The target was the ribosomal silencing factor RsfS from Veillonella.

Target sequence: MKEKQDIKKITLALAQAGFDKKGTDIEIMDLEGLSSLADYFVLVSASNVKQAQSIADEIEDKGAEEGVTVLHREGYHEGEWILLDFGDIICHVFGGKETRTFYGLEQLWSDAARVEFVGA

Starting nanobody, numbered sequentially along the chain: ELQLVESGGGLVQAGGSLTVSCAASGFTFRIYSIGWSRQAPGKERELVAMISDQGHARYADTVEGRFTISRDNAKNTLYLQMNSLKPEDTAMYYCVATRFYTGNNRFYVEIYWGQGTQVTVSG

Backbone model:
Amino acid sequence: MKEKQDIKKITLALAQAGFDKKGTDIEIMDLEGLSSLADYFVLVSASNVKQAQSIADEIEDKGAEEGVTVLHREGYHEGEWILLDFGDIICHVFGGKETRTFYGLEQLWSDAARVEFVGA
Amino acid sequence: ELQLVESGGGLVQAGGSLTVSCAASGFTFRIYSIGWSRQAPGKERELVAMISDQGHARYADTVEGRFTISRDNAKNTLYLQMNSLKPEDTAMYYCVATRFYTGNNRFYVEIYWGQGTQVTVSG
């Protein structure tokens, strides 16, 4: 079992991968006290389906470099809401205009603390 | 078998009104967020309205104040009332159903799309 701090380091690396592929509005949500199924959500916005897929690919590649693999993936082909499940970390990549706001994930989990992320 | 079937599209003059609807079958309609996306020729798809399983509606800035989304869970039907239509509203309108949930100790996303109904605004 990885310690919470090790998982946080990996989470930041996955968020950076999204930033490197020009993802926007990148947020990290700490699920402590809210869910036992994961430690963090990473949210990334894309401008369209192709960019969302490119971001998802980069995140998956970065995960492999960090020693974590995608356990399952949802929505990649459609690219509107791509879910990458790394076990302790769930990455959400949203394609299309305002898709993230329409689906309401952040509102549903509004009690989650946010981890500061500043892309380099 | 899950199906989303849109209807009610057609030709309407600018300033006019039109209602499109989406009939759902093969799944538990009431637990999904359901909405409308549109795609004009040569453009990317865009979400225009969404109504949650709790009845909370959201709208794109470009249609807010003119479009009204509603759902009838008893009839498994979603509606979009479109008023003050503009030529820019011309598009194929798609029904979309989405659900984010847990099962088997995992998070899942479901997104389902209809085949679309054409709305053409002339003038």

Nothing was tested at the bench: all structures and effects on binding are computed predictions.

The first mutant carried F107Y in the nanobody's CDR3. F107 lay against target residues L37, F41, I90 and W109, and its backbone hydrogen-bonded to target H72. The mutant scored far below the starting design, which remained the current lead. It could not be placed reliably on the target, so there were no contacts to explain the cost of one added hydroxyl.

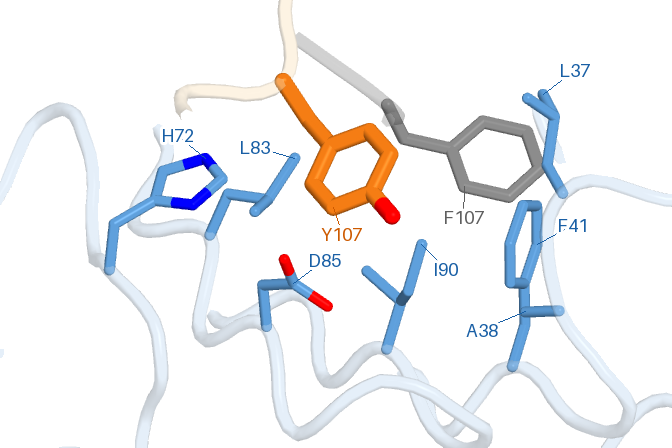
F107Y near target L37, F41, H72 and I90, with the old side chain gray, the new one orange and target residues blue. Dashes in these pictures mark polar contacts in a single prediction; the discussion ignores those that don't recur across predictions.

I111M changed a CDR3 residue that touched target E80, W81 and Y103. The calculation favored it, and this mutant became the current lead. Methionine kept the same neighbors, while binder W113 gained a hydrogen bond to target E78. A flexible, unbranched side chain may have let this part of the interface settle more comfortably.

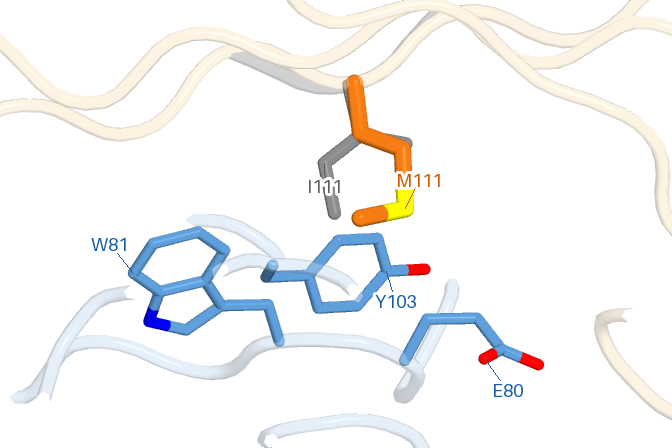
I111M beside target E80, W81 and Y103.

T102I replaced a CDR3 threonine resting against target L37. The change was predicted to be harmless but offered no gain, and it was not kept. Isoleucine also met L37, suggesting that the contact did not depend on the threonine hydroxyl.

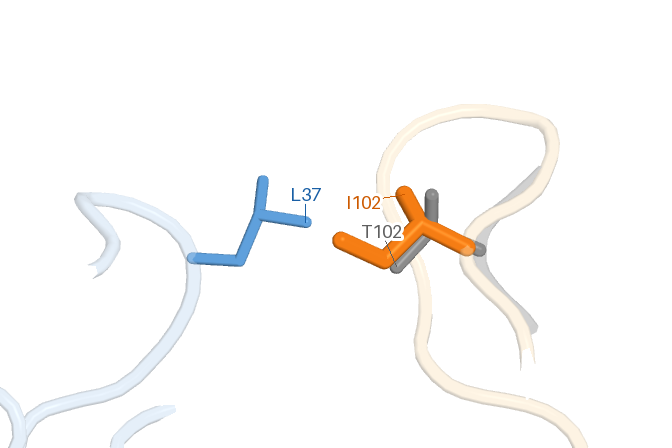
T102I next to target L37.

In F100L, leucine replaced a CDR3 ring nestled among target F41, W81, H92 and L105. This mutant scored below the current lead. Leucine no longer reached L105, and despite some new contacts nearby, the hydrogen bonds from binder R106 to target H72 and binder W113 to target E78 disappeared. The smaller side chain probably filled this largely aromatic pocket less well.

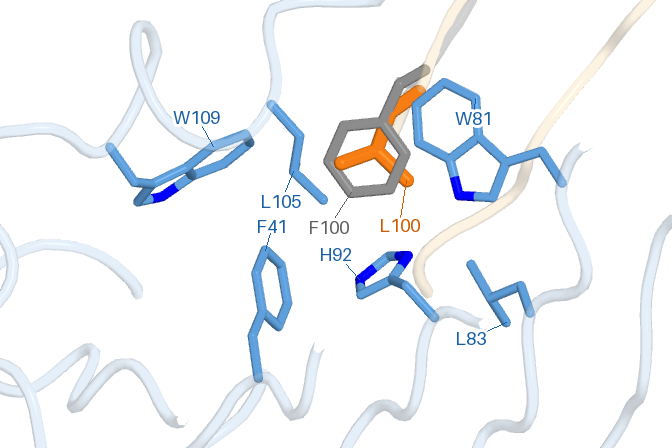
F100L among target F41, W81, H92 and L105.

Y108R altered a CDR3 tyrosine that only grazed target H72, E74 and L83. The change was computed to be favorable and was carried forward. Arginine lay along E74 and formed a salt bridge with it, and binder V109 gained a backbone hydrogen bond to the same glutamate. Pairing with this negative charge likely outweighed the loss of a hydrogen bond between binder R106 and target H72.

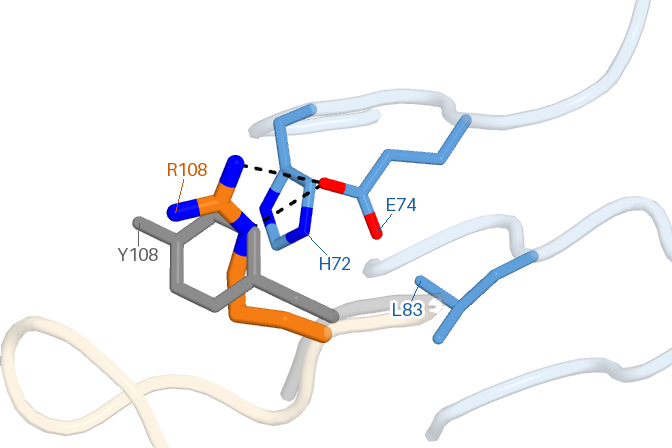
Y108R with target H72, E74 and L83.

The next mutant combined R58G in CDR2 with N105G in CDR3. R58 touched target F102 and hydrogen-bonded to target Q107 and the backbone of target T101, whereas N105 merely brushed target L37. The pair was strongly disfavored by the calculation. G58 retained only a faint contact with F102, G105 stayed marginal, and binder W113 lost its hydrogen bond to target E78. Removing the arginine's interactions was a plausible cause, but either glycine could also have loosened the backbone, and neither was tried alone.

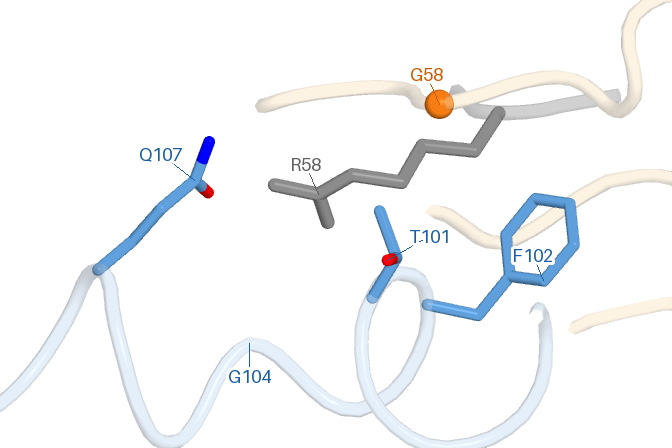
R58G near target T101, F102 and Q107.

I31L in CDR1 and H56I in CDR2 were made together, at positions with no consistent contact with the target. The mutant scored above the current lead and took its place. Neither new residue made a lasting contact either, so the interface did not explain the gain, and neither change could be credited separately.

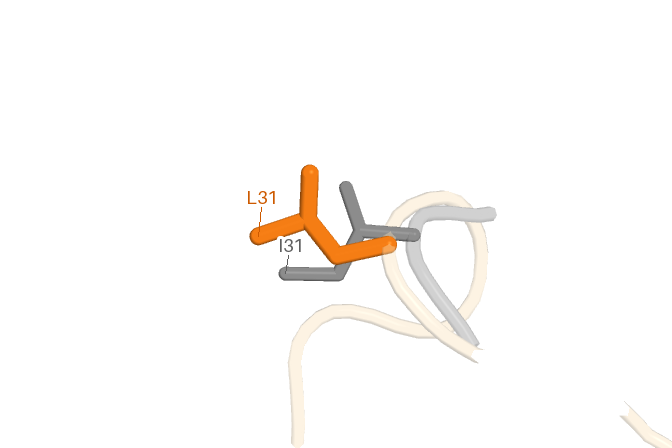
I31L, with no target residue close enough to be drawn.

T102F and F107E were then paired in CDR3. T102 touched target L37, while F107 sat among target L37, F41, I90 and W109. Together the changes were predicted to be very harmful. No dependable bound arrangement emerged. Burying a charged glutamate among hydrophobic residues would be costly, although the bulky ring at binder position 102 might also have contributed.

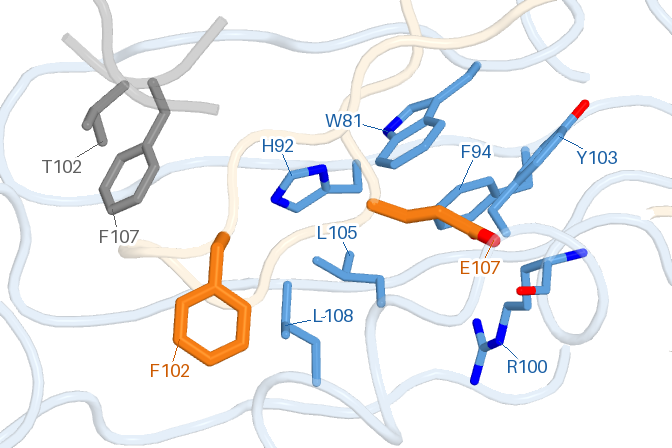
F107E and T102F, laid onto the earlier design's pose, with target W81, H92, Y103 and L105.

Another double mutant joined Y59Q in CDR2 to N105S in CDR3. The old residues made only glancing contact with target F102 and L37, respectively. It scored about level with the current lead and was set aside. Both replacements remained peripheral, which probably explained their tolerance. Elsewhere, binder R45 gained a hydrogen bond to the backbone of target E78 and binder T98 met target W81, while binder L47 lost target Y103.

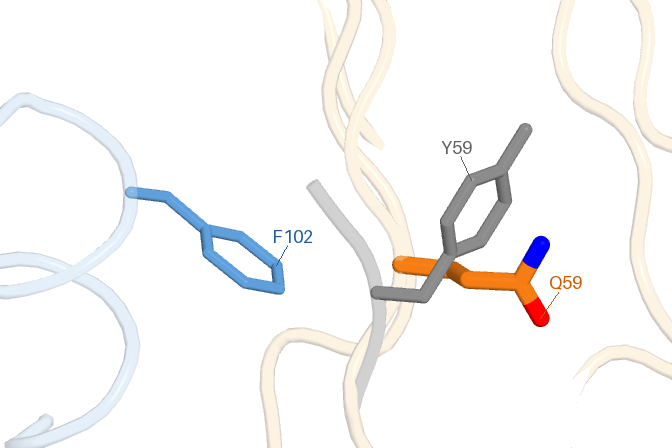
Y59Q beside target F102.

R106Y exchanged a CDR3 arginine that leaned on target H72. The calculation disfavored the change. Tyrosine still touched H72, and binder F100 even gained a contact with target W109, so the contacts gave no clear reason. Arginine's positive charge may have suited this acidic target better.

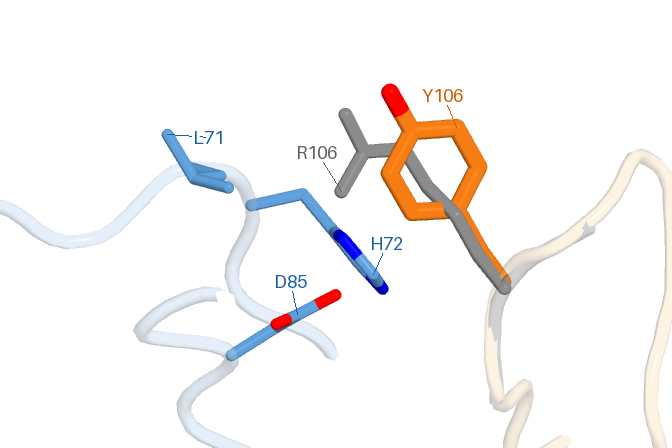
R106Y near target L71, H72 and D85.

F107M put a flexible chain in place of the binder ring that contacted target L37, F41, I90 and W109. It was computed to be unfavorable. Methionine preserved the backbone hydrogen bond to target H72 and most of the hydrophobic contacts, but lost I90. Hydrophobic character alone was apparently insufficient without the ring's shape.

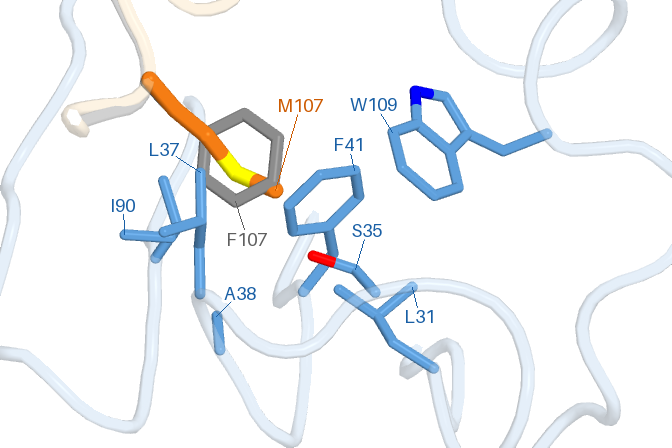
F107M among target L37, F41, I90 and W109.

F107Y was tried again, now in a nanobody carrying I31L, H56I, Y108R and I111M, where F107 still met target L37, F41, I90 and W109. This time it was computed to be neutral, and the current lead was retained. Tyrosine kept those contacts and the backbone bond to target H72, and added a hydrogen bond to target S35. The intervening changes may have steadied the complex enough to accommodate the hydroxyl. A result in one background need not carry over to another.

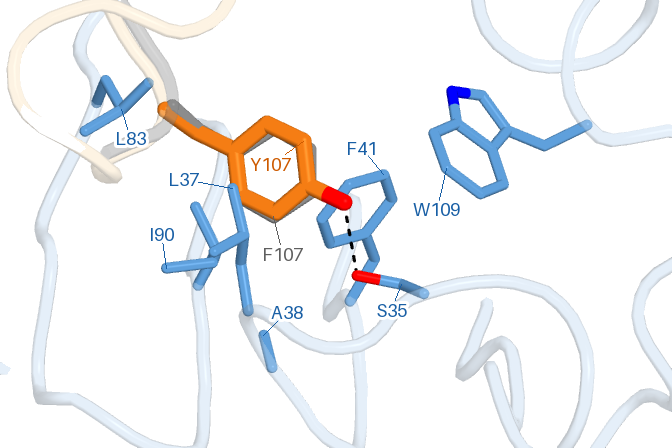
F107Y with target S35, L37, F41, I90 and W109.

T102V swapped the binder threonine beside target L37 for a nonpolar residue of similar shape. The calculation had no clear preference, so threonine stayed. Valine maintained the L37 contact, as isoleucine had, suggesting that modest branched side chains served about equally well here.

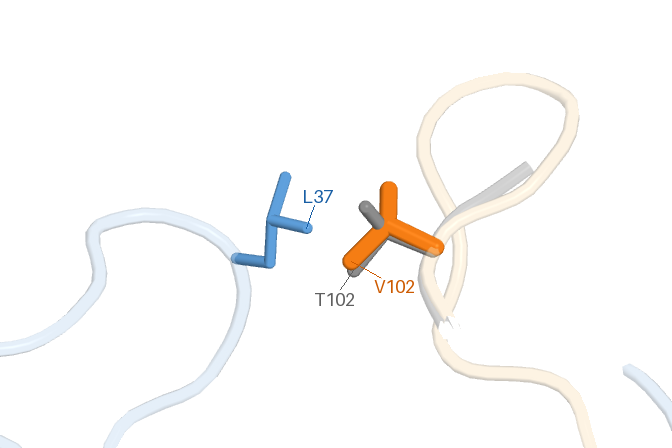
T102V next to target L37.

V109K changed a CDR3 valine that rested on target W81 and L83 and made a backbone hydrogen bond to target E74. The mutant scored far below the current lead. Lysine kept that bond, touched E74 and W81, and hydrogen-bonded to the W81 backbone, but it lost L83. Binder R106 and R108 also lost their close packing with target H72 and E74, respectively. The new polar contacts probably could not repay the disruption of a compact hydrophobic fit.

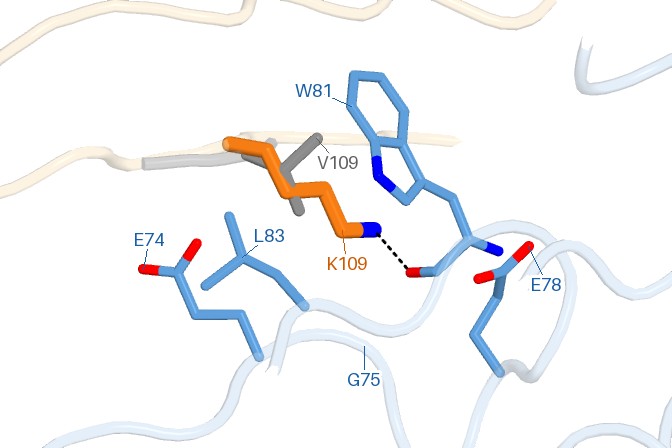
V109K near target E74, W81 and L83.

F107W enlarged the binder ring enclosed by target L37, F41, I90 and W109. The change was predicted to be harmful. Tryptophan held these contacts and reached target S35, yet packing was lost between binder L47 and target T99 and between binder R108 and target E74. Making room for the larger ring may have shifted the rest of the nanobody.

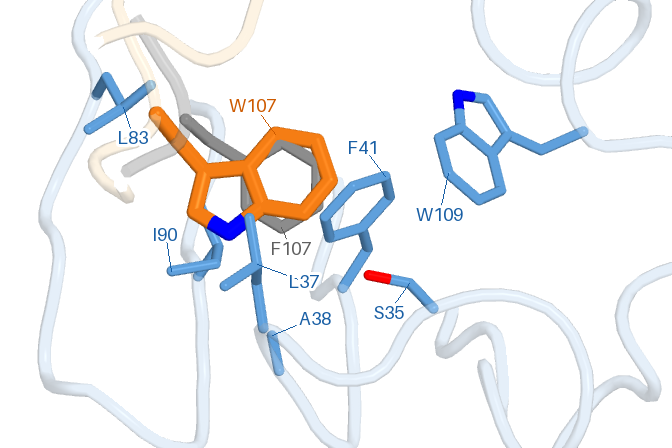
F107W among target S35, L37, F41, I90 and W109.

R108N replaced the binder arginine that formed a salt bridge with target E74. This mutant scored below the current lead. Asparagine only skimmed target H72, E74 and L83, much like the original tyrosine, and binder F107 lost its backbone hydrogen bond to H72. The comparison supported the inference that position 108 benefited from a long, positively charged side chain.

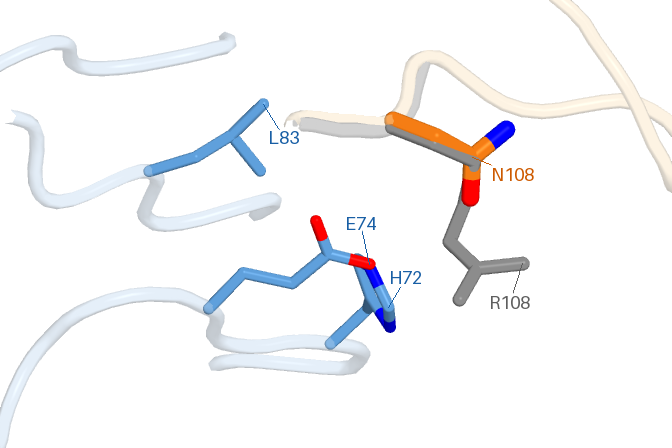
R108N with target H72, E74 and L83.

In R58W, tryptophan replaced the CDR2 arginine that touched target F102 and hydrogen-bonded to the backbone of target T101. It was computed to be highly unfavorable. The ring lay against T101 but reproduced neither interaction. Although binder T98 gained target F102, binder L47 lost target T99, and both binder L47 and M50 lost target Y103. Arginine probably helped seat this face of the nanobody against the target helix.

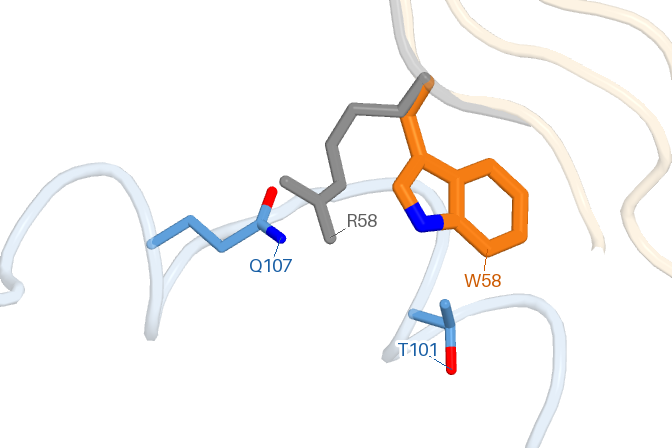
R58W near target T101 and Q107, with the old binder laid onto the new pose.

F100L was repeated in the current lead, where binder F100 contacted target F41, W81, L83, H92 and L105. The calculation strongly disfavored it. Leucine retained only W81 and H92. The penalty was larger than before, but both backgrounds suggested that the pocket needed the breadth of the aromatic ring.

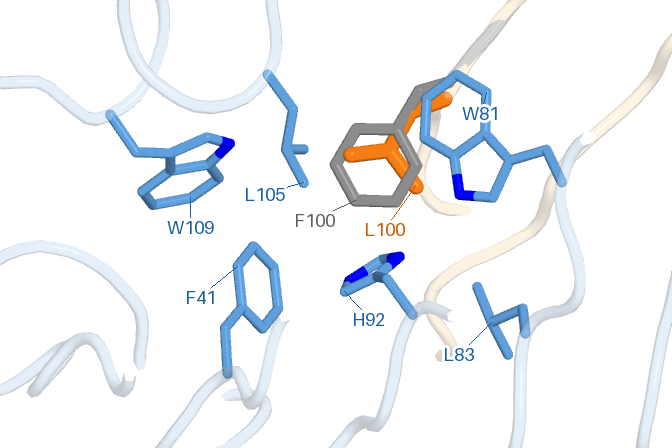
F100L among target F41, W81, L83, H92 and L105.

The best design overall carried I31L, H56I, Y108R and I111M, and it scored far above the starting nanobody, with a confidently predicted interface.

Final sequence: ELQLVESGGGLVQAGGSLTVSCAASGFTFRLYSIGWSRQAPGKERELVAMISDQGIARYADTVEGRFTISRDNAKNTLYLQMNSLKPEDTAMYYCVATRFYTGNNRFRVEMYWGQGTQVTVSG

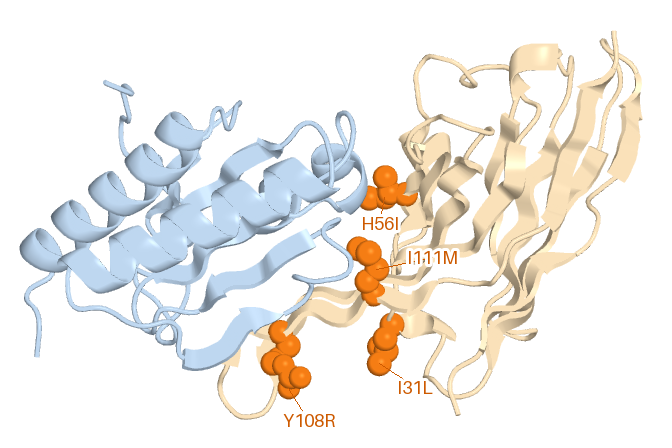
The final complex, with the target pale blue, the binder pale orange and side chains that differ from the start as orange spheres.

Against RsfS, the predictions favored a closely fitted hydrophobic core in CDR3. Binder F100 filled the pocket formed by target F41, W81, L83, H92 and L105, binder F107 met target L37, F41, I90 and W109, and compact binder V109 covered target W81 and L83. Position 107 did best with a single aromatic ring, and tyrosine matched phenylalanine only in the improved background.

Around this core, the predictions favored arginine at binder position 108 to pair with target E74, at 58 to engage target T101 and F102, and at 106 beside target H72. Methionine suited binder position 111, against target E80 and Y103. Binder L47 and M50 covered the target helix at F102 and Y103, and binder R45 and W113 engaged target E78, though these positions were never varied. Binder position 102 accepted threonine, valine or isoleucine, and the I31L and H56I pair was predicted to help without steady target contact. The changes to avoid, by these calculations, were shrinking either core phenylalanine, enlarging 107 to tryptophan, putting charge into the hydrophobic core, and giving up the arginines at 58, 106 and 108.